An aspartate on a short loop between two helices is the landmark of this site, with a leucine, a lysine and a valine just before it. The target is the EIIA component of a cellobiose phosphotransferase system from Lactobacillaceae, and the binder is a nanobody, numbered sequentially. None of these binders has been made or assayed, so structures and binding effects alike are predictions.

Target sequence: MVEDERMQVIMGLIMHGGNAKSQAFQAIQLAKVGDFDGAKAAIAQADQSIKAAHDTQTDMLTKEAQGEHAKVDLYMVHAQDHVMNGITFRDLAVEMIAIYQKITDK

Starting nanobody: DVQLVESGGGLVQAGGSLRLSCAASGFTFSKYILYWGRQAPGKGREWVSGINPSLDLTAYASSVKGRFTISRDNAKNTLYLQMNNLKPEDTALYYCARKLKKAQNFETGAYWGQGTQVTVSS

The two are predicted to dock like this:
């Protein structure tokens, strides 16, 4: 039961991080063809995915403070990699959208 | 009065190629961002590719980049999707679409055609 719950958290973090990256990539593609409204909506979706990952991590930190220490292994590290990749990719996508906007405005 | 009619779908073995066409009428074809989308059985519609009005820039979903090529012929009011190195996961109903100028939602923010079926066997 506790191990199943932990694996659900791990899979959720992987999913949320992957979704954020995918949505940020789509935002870049939409901006590339001039669909800046679509690009902004895709970034908002990526931000929702990142928020979901953050909320999951906050729950774990609350349990840690209450004495329920999370096991750190390769699965948890891998899940964090997905989250960090999603955040980094989203931040870069915002800059890429700004570049495409500036090119279109010229 | 907007019409988008897709054609060129069919059954093809993995590794094969197909070229889809989309005949457009009822609007100024050269002024709009155009898309290809697809819907696999039991799944929602997925954005596949887009092309801007100036024909300079094309964009692709990561799952098809390097294998699919979007193009358009403004003289013929026709949008194309060249699909190479097809995989079973490319099996879907393929739609062309005209982006609505102020819409943000891909699925509800476009005029869609009826679709053409592509089936890729292993």
């Amino acid at each position: 039961m506790v191990e199943d719950e932990r694996m659900q958290v791990i899979m959720g973090l992987i999913m949320h991080g992957g979704n954020a990256k995918s949505q940020a990539f789509q935002a870049i593609q939409l901006a590339k063809v001039g669909d800046f409204d679509g690009a902004k909506a895709a970034i908002a979706q990526a931000d929702q995915s990142i928020k979901a990952a953050h909320d999951t991590q906050t729950d774990m930190l609350t349990k840690e403070a209450q004495g329920e220490h999370a096991k750190v292994d390769l699965y948890m590290v891998h899940a964090q990699d997905h989250v960090m990749n999603g955040i980094t990719f989203r931040d870069l996508a915002v800059e890429m959208i700004a570049i495409y906007q500036k090119i279109t405005d010229k | 009065d907007v019409q988008l009619v897709e054609s060129g779908g069919g059954l093809v073995q993995a590794g094969g190629s197909l070229r889809l066409s989309c005949a457009a009428s009822g609007f100024t074809f050269s002024k709009y961002i155009l898309y290809w989308g697809r819907q696999a059985p039991g799944k929602g519609r997925e954005w596949v590719s887009g092309i801007n009005p100036s024909l300079d820039l094309t964009a692709y979903a990561s799952s098809v980049k390097g294998r699919f090529t979007i193009s358009r012929d403004n003289a013929k009011n026709t949008l194309y999707l060249q699909m190479n190195n097809l995989k079973p996961e490319d099996t879907a109903l393929y739609y062309c679409a005209r982006k609505l100028k102020k819409a943000q939602n891909f699925e509800t923010g476009a005029y869609w055609g009826q679709g053409t079926q592509v089936t890729v066997s292993s």

At the start, the target's Asp35 takes a hydrogen bond from binder Tyr35 and a salt bridge from binder Lys99, while binder Ile33 lies along the loop. The nanobody's CDR2 and neighbouring framework cover the preceding helix. Each round makes one edit to the incumbent, the best design so far.

For p.Lys99His, in CDR3, predicted binding is lower. Lysine lies against the target's Asp35 and pairs with its charge, whereas the histidine variant cannot be placed reliably. Histidine is shorter and mostly neutral, so it probably cannot sustain the salt bridge.

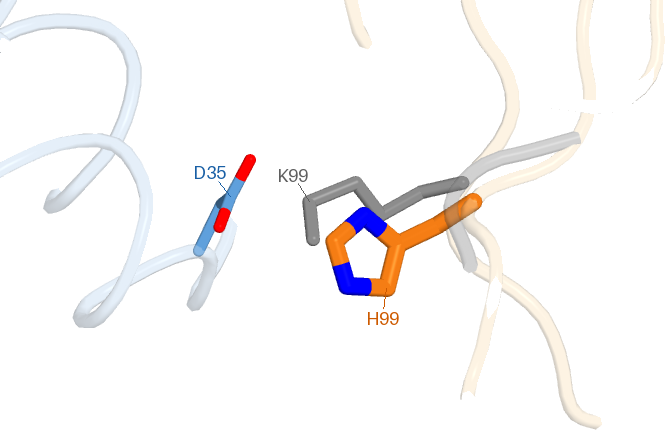
Close-up of p.Lys99His overlaid on the earlier pose, with the old side chain gray, the new one orange and target Asp35 blue. In every panel, a dashed line is a polar contact in that particular model; a bond that most other predictions lack is treated as absent in the text.

With p.Thr58Trp, in CDR2, binding is expected to stay about level with the incumbent. Both residues make a backbone hydrogen bond to the target's Lys32, which may explain the tolerance. Binder Tyr35 loses its packing on target Leu30, and binder Tyr60 its backbone bond to target Gln29, at no evident cost. Thr58 stays.

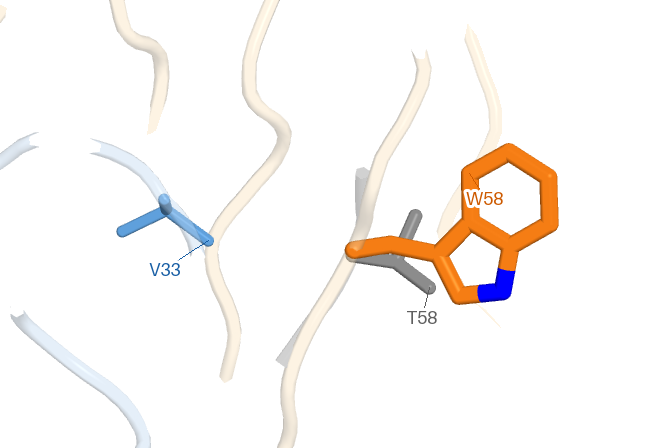
The p.Thr58Trp edit beside target Val33.

After p.Gly50Tyr, in CDR2, the binder shows a large predicted loss in affinity. Glycine only grazes the target's Val33, and the variant has no trustworthy pose. My reading is that an aromatic ring has no room here.

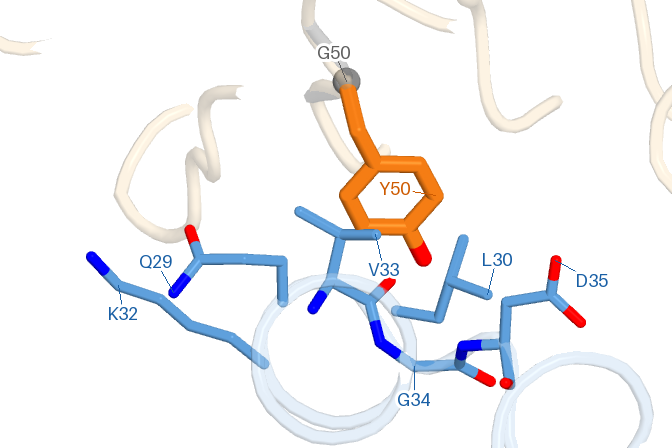
The p.Gly50Tyr edit overlaid on the earlier pose, among target residues including Leu30, Val33 and Asp35.

Also in CDR2, p.Asn52Met is predicted to underperform the incumbent. Asparagine rests on the target's Val33. Methionine might seem a natural partner for valine, but the modelled complex is too uncertain to show what goes amiss.

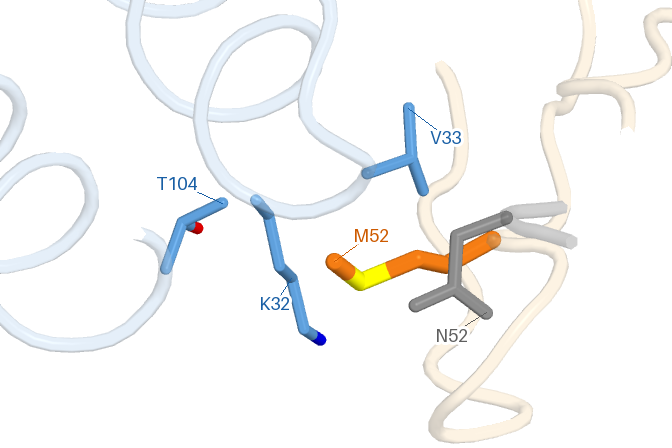
The p.Asn52Met edit with target Lys32, Val33 and Thr104.

Back in CDR3, p.Lys99Tyr disfavors modelled binding. No dependable pose emerges, but tyrosine lacks the positive charge that lysine offers the target's Asp35, and that is the likely problem.

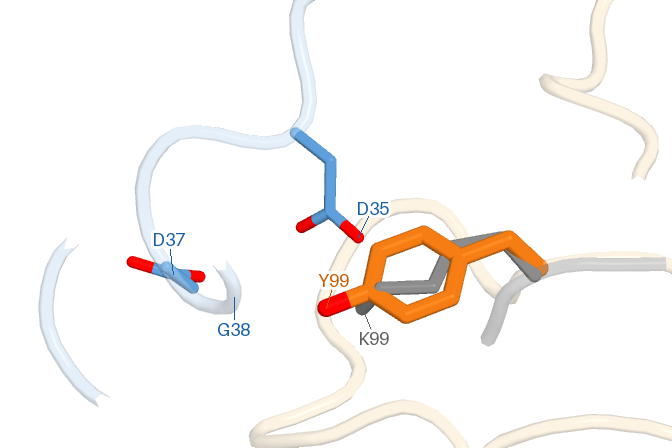
The p.Lys99Tyr edit overlaid on the earlier pose, with target Asp35, Asp37 and Gly38.

As for p.Lys99Arg, computed binding stays roughly put. Arginine keeps both the packing and the salt bridge with the target's Asp35, although binder Tyr35 and Leu57 ease off target Leu30 and Lys32, respectively. Taken together, the edits at this position suggest a need for a long, positive side chain. The starting design remains the incumbent.

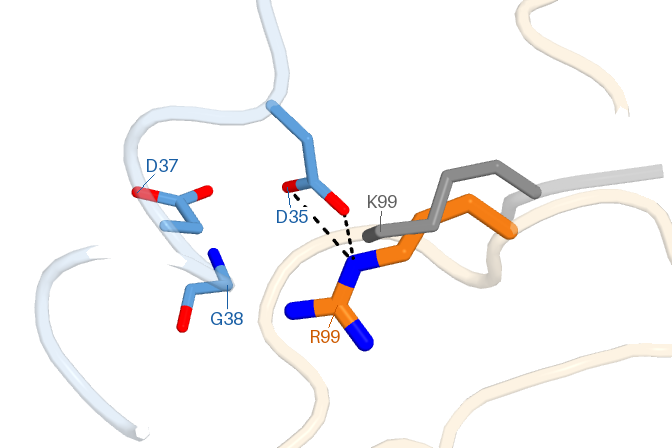
The p.Lys99Arg edit with target Asp35, Asp37 and Gly38.

For p.Ala103Gly, in CDR3, predicted binding is higher, and the edit carries forward. Alanine brushes the target's Asp37 and glycine brushes Asp37 and Gly38, while binder Leu57 loosens against target Lys32. These contacts don't explain the gain, though glycine's flexibility may help the loop settle.

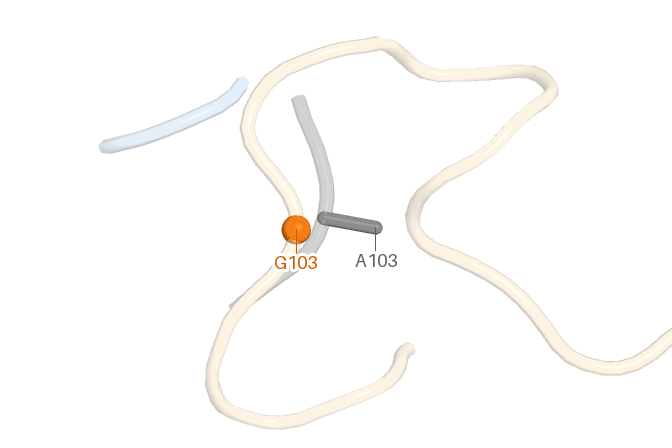
Close-up of p.Ala103Gly, with no target residue near enough to draw.

Once p.Leu57Arg is made in CDR2, binding is expected to increase over the incumbent. Leucine only skims the target's Lys32 and Val33. Arginine packs against that lysine, hydrogen-bonds to its backbone and also bonds to target Thr104 on another helix. Its reach and its hydrogen-bond donors, which leucine's side chain lacks, plausibly outweigh having a lysine nearby. Arg57 is kept.

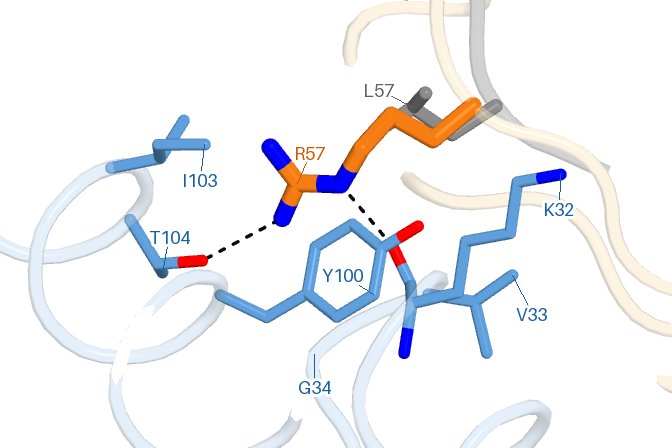
The p.Leu57Arg edit among target residues including Lys32, Val33 and Thr104.

After p.Tyr35Asn, in CDR1, modelled affinity falls far below the incumbent's. The binder's tyrosine packs against target Leu30 and Asp35 and hydrogen-bonds to the latter, whereas asparagine holds no lasting contact. The pose shifts, and binder Ala59 comes off target Lys32. Asparagine can donate hydrogen bonds, but it is presumably too short here and has no ring to pack with.

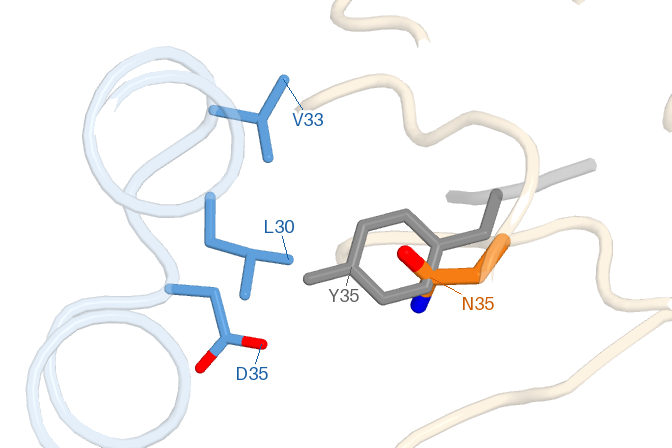
The p.Tyr35Asn edit with target Leu30, Val33 and Asp35.

The CDR3 edit p.Phe106Trp is predicted to outperform the incumbent and is carried forward. Phenylalanine hardly reaches the target's Leu30, but tryptophan packs against it, probably burying more of that hydrophobic side chain under its larger ring. A hydrogen bond also appears between the backbones of binder Gln104 and target Gly38.

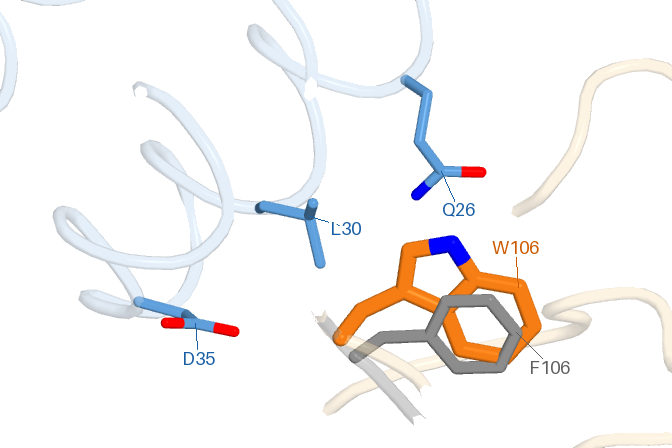
The p.Phe106Trp edit with target Gln26, Leu30 and Asp35.

Within CDR2, p.Pro53Gly has an essentially neutral influence on predicted binding. Neither residue keeps in contact with the target, so there seems to be little at stake. Pro53 stays.

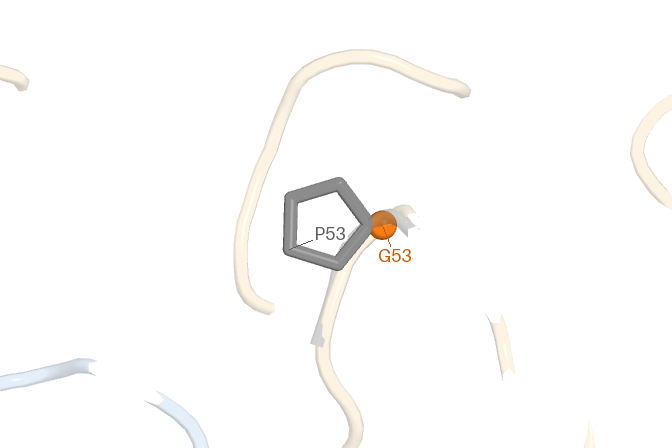
Close-up of p.Pro53Gly, with no target residue in drawing range.

In the p.Gln104Ser round, computed binding stays about where it is. This CDR3 position bonds to the target's Gly38 backbone to backbone, and serine preserves that link, suggesting that the side chain matters little. The incumbent keeps glutamine.

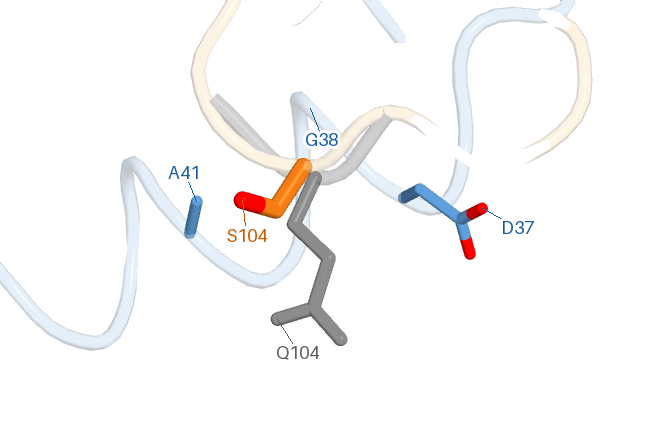
The p.Gln104Ser edit with target Asp37, Gly38 and Ala41.

For p.Leu100Pro, in CDR3, expected binding is lower. Leucine has no stable target contact and proline merely grazes target Asp35, but the surroundings change. Binder Lys99 loses its salt bridge, binder Thr58 and Gln104 lose their backbone bonds, and binder Lys65 comes close to the like-charged target Lys32. Proline's constrained backbone probably distorts the loop right beside Lys99.

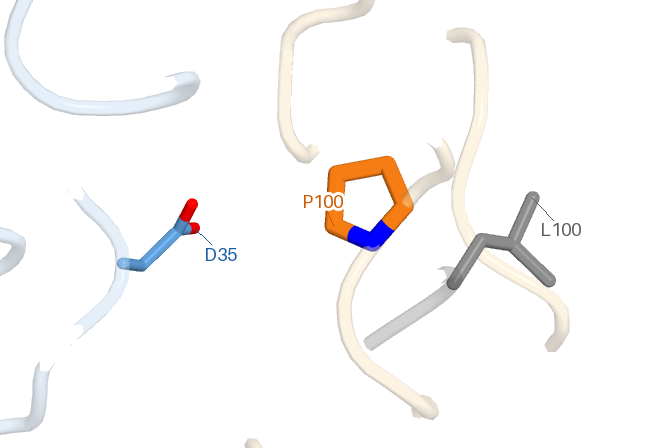
The p.Leu100Pro edit beside target Asp35.

With p.Tyr35Asp, binding is expected to decrease sharply relative to the incumbent. The tyrosine's packing and hydrogen bond give way to a carboxylate near the target's own Asp35, a likely repulsion. Binder Trp106 leaves target Leu30 and binder Gln104 loses its backbone bond, although binder Tyr60 regains its bond to target Gln29. Neutral asparagine also fares far worse than tyrosine, so charge is unlikely to be the whole story.

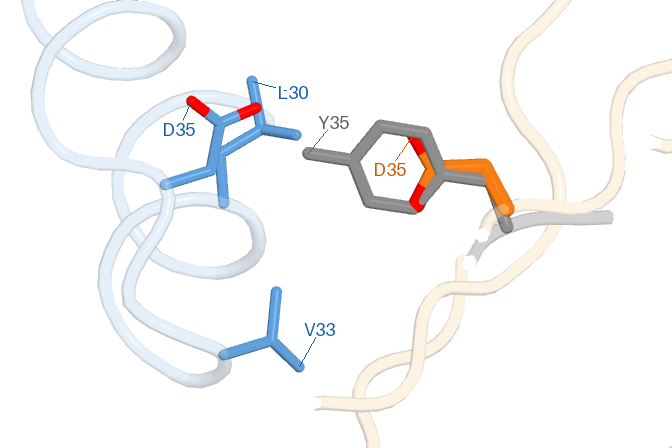
The p.Tyr35Asp edit with target Leu30, Val33 and Asp35.

After p.Lys101Asn, in CDR3, predicted affinity is about on a par with the incumbent's. Both residues make only glancing contact with the target's Asp37. This lysine forms no salt bridge there, which may be why its charge is dispensable. The edit is not kept.

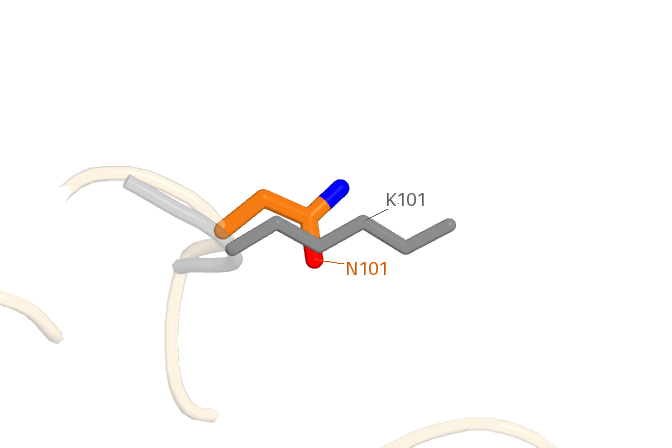
Close-up of p.Lys101Asn, with no target residue close enough to show.

The reversion p.Arg57Leu is computed to underperform the incumbent. Arginine's packing on target Lys32 and its bond to target Thr104 are replaced by faint contact with Lys32 and Val33, and binder Gln104 loses its backbone bond to target Gly38. This supports the idea that reach and a polar tip count here, and Arg57 stays.

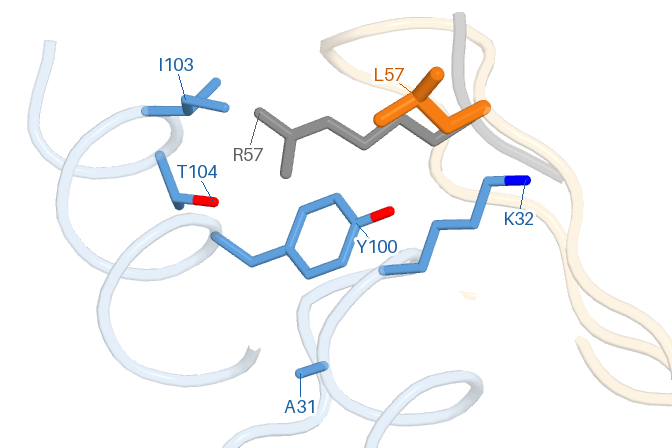
The p.Arg57Leu edit among target residues including Lys32, Ile103 and Thr104.

The best design of the series is p.Leu57Arg + p.Ala103Gly + p.Phe106Trp. Its predicted binding is far better than the starting design's, with moderate confidence in the modelled interface.

Final nanobody: DVQLVESGGGLVQAGGSLRLSCAASGFTFSKYILYWGRQAPGKGREWVSGINPSLDRTAYASSVKGRFTISRDNAKNTLYLQMNNLKPEDTALYYCARKLKKGQNWETGAYWGQGTQVTVSS

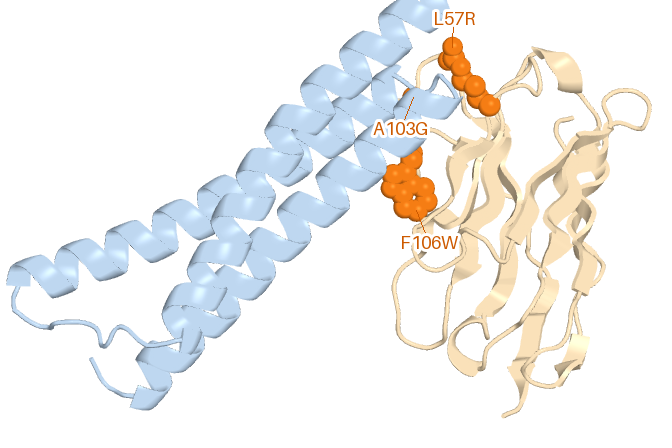
The whole final complex, with the target pale blue, the binder pale orange and the side chains that differ from the start as orange spheres.

For this target, the predictions favor a binder that meets Asp35 with both a tyrosine at position 35 and a long cation, lysine or arginine, at 99. They favor tryptophan at binder position 106, joining Tyr35 and framework Trp47 around the target's Leu30, and arginine at 57 to span the target's Lys32 and Thr104. Glycine is preferred to alanine at binder position 103, for unclear reasons. Binder Ile33, Trp47, Ala59 and Ser62 also pack at the interface, but no round tests them.

Binder positions 53, 58, 101 and 104, where contact is absent, faint or through the backbone, tolerate the edits tried without a predicted gain. The predictions argue against a short polar or acidic residue at 35 and bulk at 50 above all, and also against an uncharged ring at 99, methionine at 52 and proline at 100.